# Designing a minibinder against the adenylyl cyclase CyaB

The target was CyaB from Staphylothermus, an adenylyl cyclase, the kind of enzyme that makes cyclic AMP from ATP.

Target sequence, possibly a single domain: MNEYVEVEGKYRVICDDINKISYFLKEKDFREEYRVVEKDIYYNHPCRDFSRTDEALRIRIRKYIGQGIRKTVLTYKGSRKVLGEGVKAREEIEVELNNWRKMNNILLCLGFQRVISFVKERIIYRKRDVEVTLDHVYGLGRFIEVETRNRSIIENIYSSLSECLEPVNKTYLELCLETQKCRDDFDDS

Starting binder, 67 residues: GVRVSVRRLGRNELVFRVILDDDEDDAGDIYIYVNNDNIDASKMTDEELEALAAKYAREAIELRAAR

Computed backbone of the complex, before any changes:
């Protein structure tokens, strides 16, 4: 069995100069690969409260900027199940949709209710096998994620930008629910 | 092949995302959350992290097979 491990770091951007990150990446020879706008719509069922069962149901609408390409996905995330002392497992099941509005209508007819929706812009930068994602989650703030096979690269990026980055251990959904600041409209002003 | 992403959430907290290449179209990913005192991510070597990732890749495969 061939095994392949990638390491991720996720950070909130806490500095006021939003261009500092992009300038750093450009100086280090990262190149922008593509940009997307994503809208996430989360649902709950009134008889099975997903906030109590630790489940999630989401439609994600992704639009590739400048390409005219749209991808829509329905995602189910299962409850975290105990595997052992301090160890839990969760399944995520996804299916691509050819008509997300009909899926939304089906869910509403079945009694699901929208809980929250939010929009983010995402820019993907790449240098060899290093991927850096720069997110703007509307109303919540800016975040980066670094993915690579080489942990020292993550440490180097973090140390170079340490005054600007704060590690994050929560999902955007968790942050949106806690703060109630997330927006589902594009604010380009 | 098997891909595993590891994210450190805290000193004693790791999340493993297990992605199976031969299962792209319907099975989904398995996320394994580890939070206990037996894990100190700040002191793990690359070899220890890879061994733990391999262990959880095998457990994820077993979980899927049991469905």
């Amino acid at each position: 069995m061939n095994e392949y491990v990638e390491v991720e770091g996720k950070y909130r951007v806490i500095c006021d100069d939003i261009n500092k990150i992009s300038y750093f990446l450009k100086e280090k020879d990262f190149r922008e690969e593509y940009r997307v706008v994503e809208k996430d719509i989360y649902y709950n069922h009134p008889c099975r409260d997903f906030s109590r069962t630790d489940e999630a149901l989401r439609i994600r609408i992704r639009k590739y900027i400048g390409q005219g390409i749209r991808k829509t996905v329905l995602t189910y995330k299962g409850s975290r199940k105990v595997l052992g002392e301090g160890v839990k497992a969760r399944e995520e099941i996804e299916v691509e949709l050819n008509n997300w509005r009909k899926m939304n209508n089906i869910l509403l007819c079945l009694g699901f209710q929208r809980v929250i929706s939010f929009v983010k812009e995402r820019i993907i930068y790449r240098k060899r096998d290093v991927e850096v994602t720069l997110d703007h989650v509307y109303g919540l703030g800016r975040f980066i994620e670094v993915e690579t096979r080489n942990r020292s690269i993550i440490e180097n990026i973090y140390s170079s930008l340490s005054e600007c980055l704060e590690p994050v251990n929560k999902t955007y959904l968790e942050l949106c629910l806690e703060t109630q600041k997330c927006r589902d409209d594009f604010d380009d002003s | 092949g098997v891909r595993v992403s590891v994210r450190r959430l805290g000193r004693n907290e790791l999340v493993f995302r297990v992605i199976l290449d031969d299962d792209e179209d319907d099975a989904g990913d398995i996320y394994i959350y580890v939070n206990n005192d037996n894990i100190d991510a700040s002191k793990m070597t690359d070899e220890e992290l890879e061994a733990l990732a391999a262990k959880y890749a095998r457990e994820a495969i077993e979980l899927r097979a049991a469905r």

The site centered on two glutamate-rich stretches of target strand, Y4 to K10 and V87 to E96. Binder strand 1 paired with the former through backbone hydrogen bonds, strand 3 paired with the latter, and helix 1 added side-chain contacts. Every structure and outcome here was computed, and none was measured in a laboratory.

Each mutant was compared with the working design, the best binder up to that point. Residues belong to the binder unless identified as the target's.

## The paired strands and the neighboring helix

R3I/Y33I produced no predicted change. On strand 1, isoleucine rested against target Y4 as arginine had. On strand 3, I33 lost contact with target R90 but kept target R80 and the backbone bond to target K88, while Y31 gained a hydrogen bond to target E92. The starting design stayed.

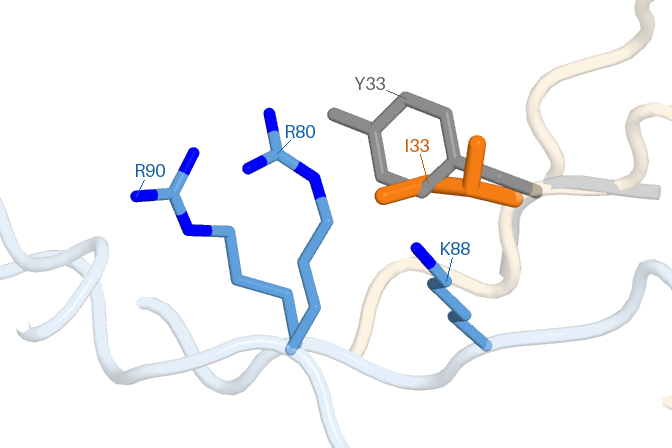
Y33I beside target R80, K88 and R90, with the old side chain gray, the new one orange and target residues blue. These views use one predicted model apiece and draw its polar contacts as dashes; the text follows the consensus of the predictions, so the two can differ.

Y33F/L49A was also neutral and was set aside. Phenylalanine reproduced the tyrosine's contacts with target R80, K88 and R90, suggesting that the hydroxyl was dispensable. In helix 1, alanine gave up only a glancing contact with target V7.

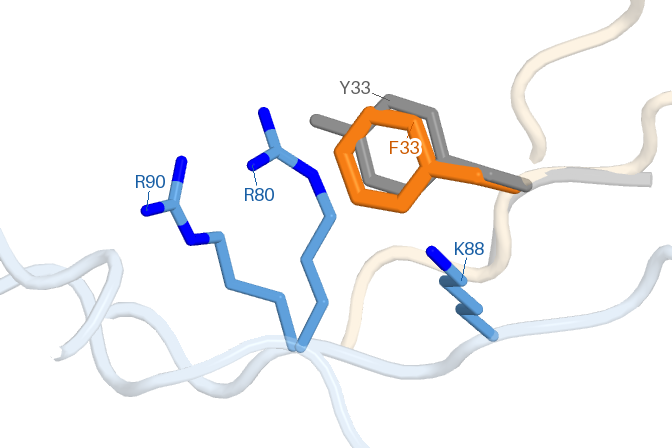
Y33F with target R80, K88 and R90.

Y31M left the prediction about level and was not kept. Methionine preserved this strand 3 position's backbone bond to target R90 and lay against both target R90 and E92, so a flexible nonpolar chain could apparently replace the ring.

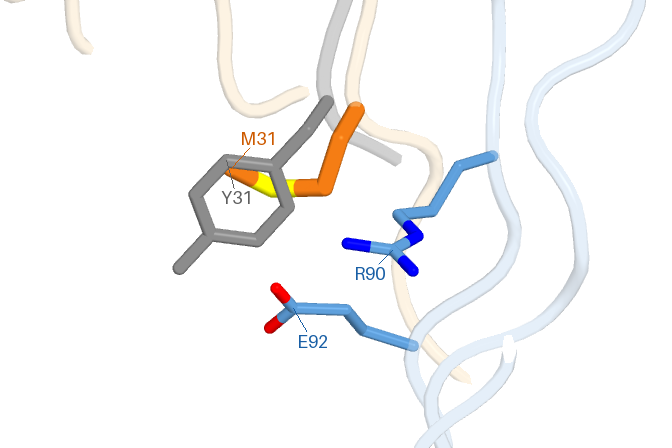
Y31M with target R90 and E92.

A57V likewise made no appreciable difference and was dropped. The helix 1 alanine had no stable target contact, and valine only grazed target M1.

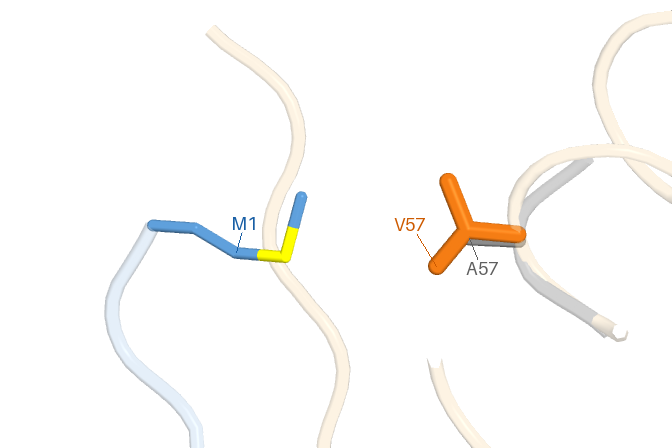
A57V near target M1, with the old binder laid onto the new pose.

## The target's N-terminal strand

V2R/E50D gave a predicted gain and became the working design. V2, in the loop before strand 1, had brushed target M1, N2 and E3, whereas R2 formed a backbone hydrogen bond with target Y4. In helix 1, D50 lightly touched target V5, where E50 had made no steady contact. I30 also settled against target E91 and A57 against target E3, although D29 came near the like-charged target E92. Extended strand pairing may have helped, but neither substitution was tested alone.

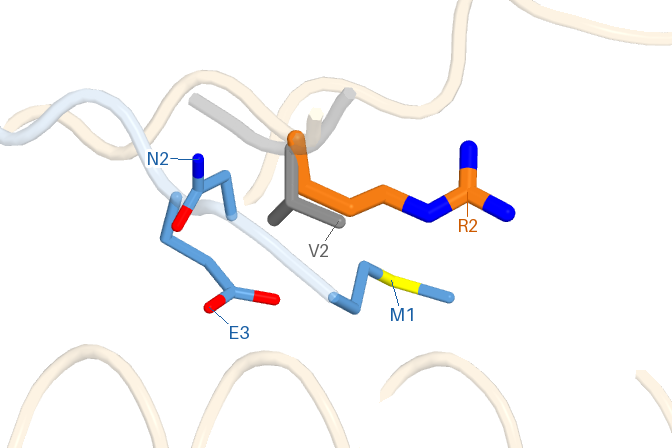
V2R with target M1, N2 and E3.

R2Y/R64Q brought a predicted loss and was discarded. Tyrosine leaned on target E3 but lacked the backbone bond to target Y4, and A57 lost its contact with target E3. Neutral glutamine could not maintain the salt bridge from R64, in helix 1, to target E91. Either arginine might have mattered on this acidic surface.

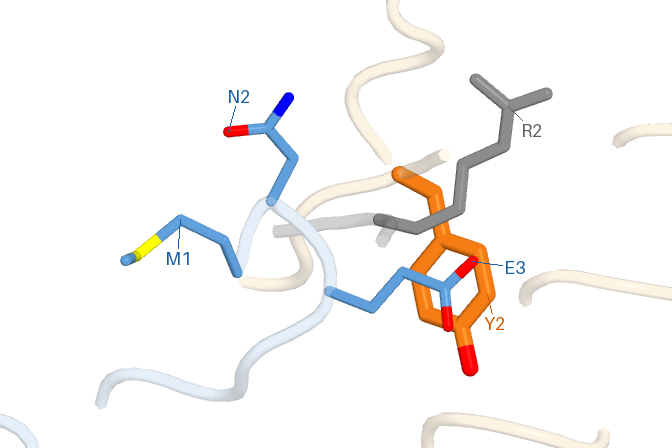
R2Y with target M1, N2 and E3.

## Side chains along the strand pairings

With V6K/I32Y, the predicted loss was large, and the mutant was rejected. V6, on strand 1, had made backbone bonds to target E6 and E8 and nestled against target V7. I32, on strand 3, had skimmed target L83 and V87 to A89. The mutant could not be placed reliably on the target, so its contacts were unknown.

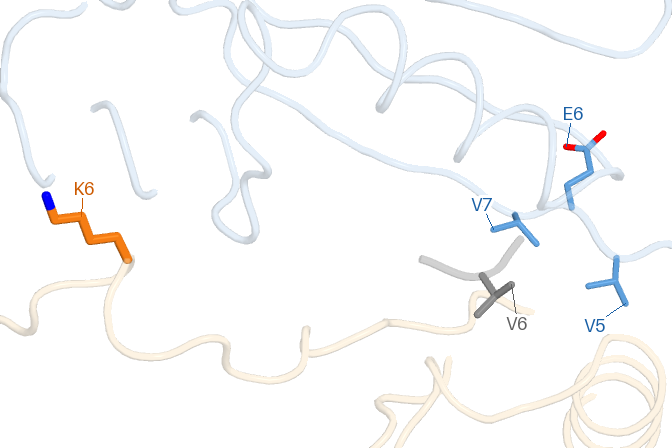
V6K near target V5, E6 and V7, with the mutant laid onto the earlier design's pose.

Y33R/D46N was rejected after a large predicted loss, with no dependable binding arrangement. Y33 had lain against target R80 and R90, where another arginine might be repelled. D46, in helix 1, had formed a salt bridge with target R151, which asparagine could not supply. The two effects could not be separated.

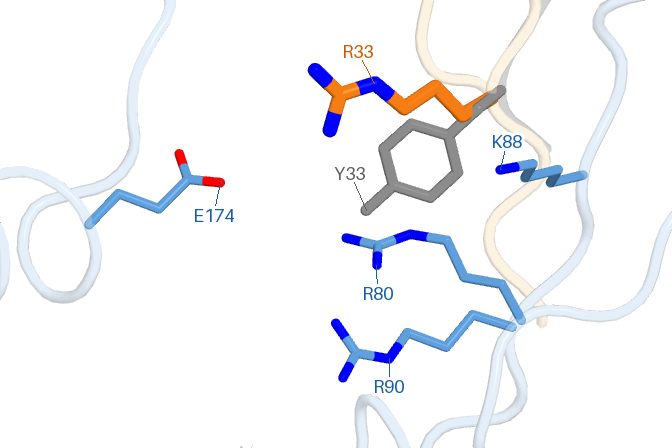
Y33R with target R80, K88, R90 and E174.

V6T/I32Q also ended in a large predicted loss and an uncertain placement, leaving the working design unchanged. Threonine retained valine's branched shape, yet both substitutions added polarity. Taken with V6K/I32Y, this suggested that at least one of these positions needed an aliphatic side chain, perhaps to support the binder's own fold.

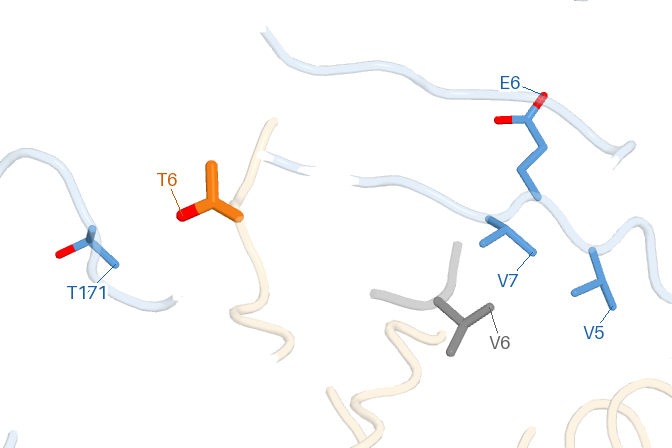
V6T near target V5, E6, V7 and T171, with the mutant laid onto the earlier design's pose.

## Strand 3 and target residues R80 to I93

G28Y led to a predicted loss and was not adopted. Glycine had scarcely reached target E92, while tyrosine lay against target E91 and I93, and I32 met target L83. However, hydrogen bonds disappeared between R2 and target Y4, S5 and target E147, and L9 and target N169. The new contacts seemed to come at the expense of those in and around strand 1.

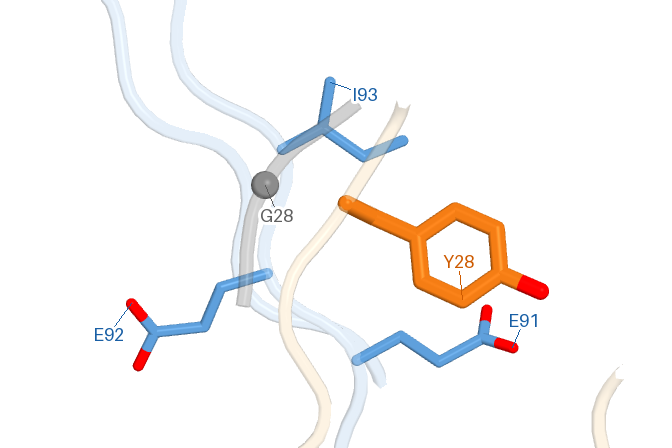
G28Y with target E91, E92 and I93.

For Y33Q the result was a predicted loss, so tyrosine stayed. Glutamine kept the backbone bond to target K88 but no longer pressed against target R80 or R90. An R7 salt bridge to target E145 and an I32 contact with target L83 did not compensate. Since the mutants carrying isoleucine or phenylalanine had held level, position 33 probably needed nonpolar bulk against the arginine side chain of target R80.

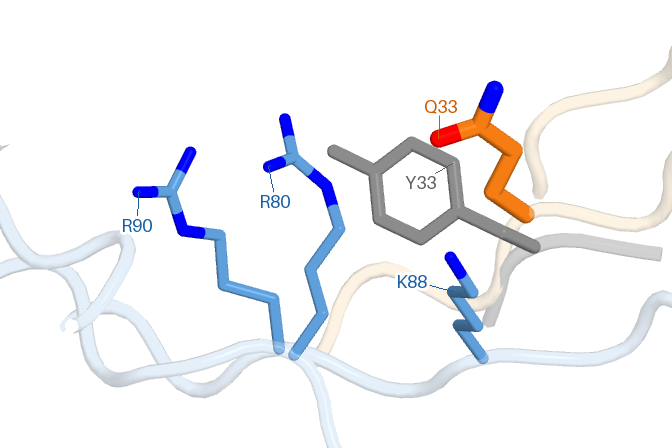
Y33Q with target R80, K88 and R90.

G28Y/D29S yielded a predicted gain and was carried forward. Y28 again lay against target E91 and I93, now also hydrogen-bonding to target E91. Serine kept the backbone bond to target E92 while removing the aspartate's negative charge beside it, and R17 on strand 2 gained a salt bridge to that glutamate. These changes apparently outweighed D25 approaching the like-charged target E96 and the loss of contacts from S5 to target E147 and I30 to target E91. Because G28Y alone had lost ground, D29S made the difference, plausibly by relieving repulsion. Whether serine would have helped without Y28 was not tested.

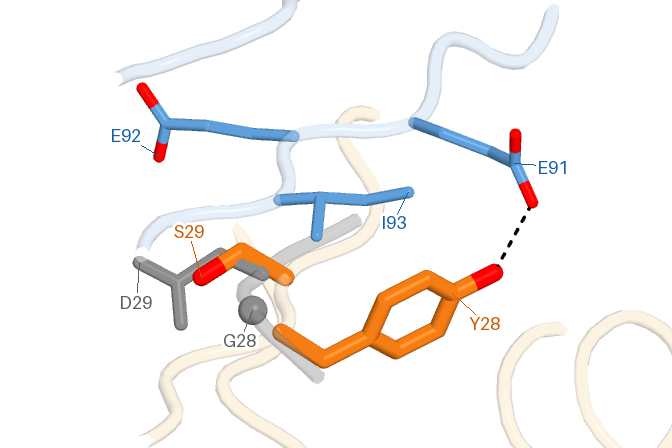
G28Y/D29S with target E91, E92 and I93.

## Basic residues on and around strand 1

R2K/R17A caused a predicted loss, and both arginines were retained. Lysine preserved the charge but rested on target M1, without the backbone bonds R2 had made to target N2 and Y4. Alanine removed the salt bridge to target E92, and R3 lost one to target E147. Both substitutions gave up interactions, so neither could be singled out.

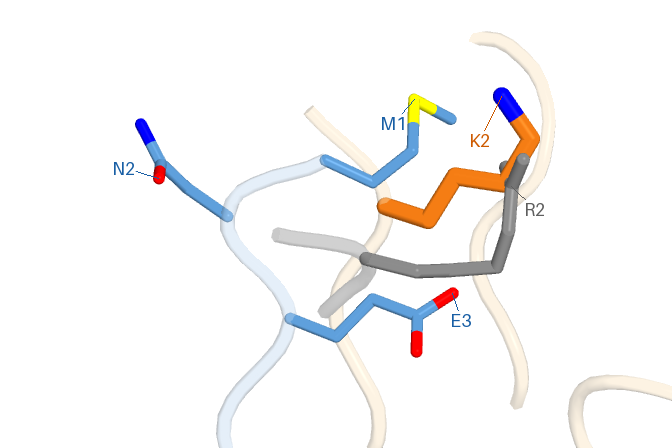
R2K with target M1, N2 and E3.

R8F achieved a predicted gain and joined the working design. The strand 1 arginine had found no lasting partner on the target, whereas phenylalanine fitted against target V7 and R151, although V6 lost its contact with target V7. The ring probably suited this spot because it could cover nonpolar surface without bringing a positive charge toward target R151.

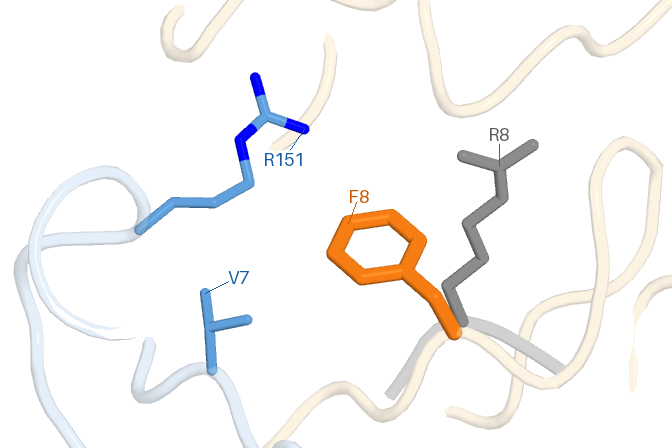
R8F with target V7 and R151.

R3K registered neither a predicted gain nor a loss and was not kept. Lysine maintained the contact with target Y4 and formed salt bridges to target E6 and E147, while Y33 lost side-chain contact with target K88. The contacts did not explain why the added bridges brought no benefit.

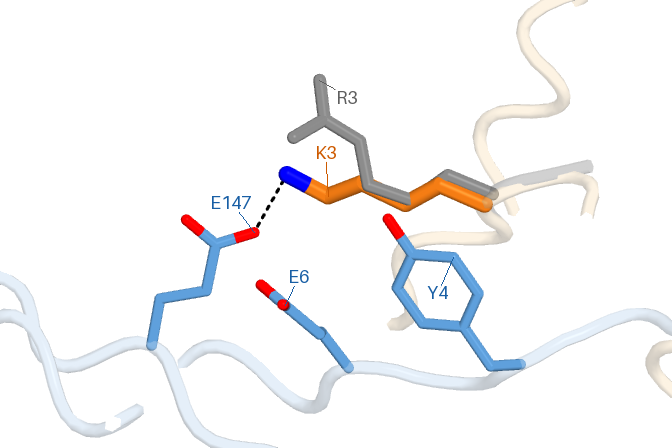
R3K with target Y4, E6 and E147.

## Helix 1 near target L83

L63W left the prediction essentially unchanged, and leucine stayed. Tryptophan extended the contact from target L83 to target K81, A89 and E91, while I32 met target A89 and Y56 met target V87. A broader contact surface did not by itself improve the design.

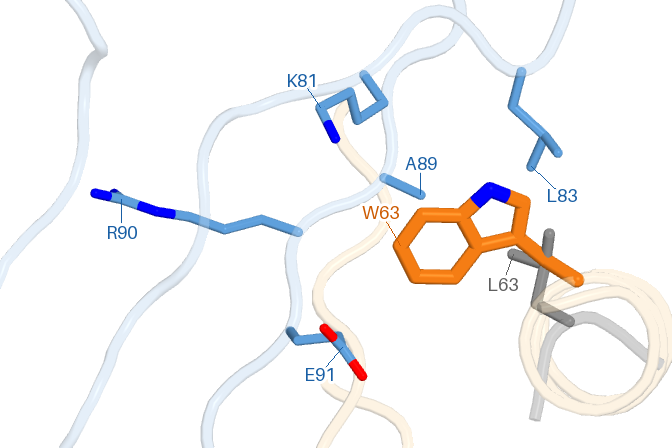
L63W with target K81, L83, A89, R90 and E91.

## What the target wants from a binder

The best design carried V2R/R8F/G28Y/D29S/E50D. It showed a large predicted gain over the start, and its interface was modelled with confidence.

Final sequence: GRRVSVRFLGRNELVFRVILDDDEDDAYSIYIYVNNDNIDASKMTDEELDALAAKYAREAIELRAAR

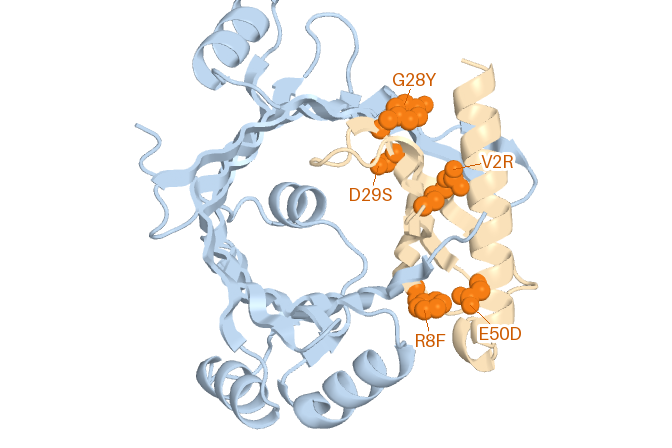
The whole final complex, with the target pale blue, the binder pale orange and side chains that differ from the start as orange spheres.

The predictions favored a binder anchored by two backbone pairings: positions 2, 4 and 6 along target Y4 to E8, and positions 27, 29, 31, 33 and 35 along target G86 to E94. Around these, they favored phenylalanine at 8 against target V7 and R151, an aromatic or branched nonpolar residue at 33 against target R80, and tyrosine at 28 when accompanied by serine at 29, beside target E92.

The favored design also had arginine at 2, aliphatic residues at 6 and 32, R17 and R64 available to target E92 and E91, and D46 opposite target R151, although these were only tested in paired substitutions. Positions 3, 31, 57 and 63 tolerated the replacements tried without benefit.

The predictions argued against glutamine or arginine at 33, added polarity at both 6 and 32, and an aspartate at 29 alongside Y28. They also gave little reason to add bulk or salt bridges for their own sake, especially at the cost of backbone pairing.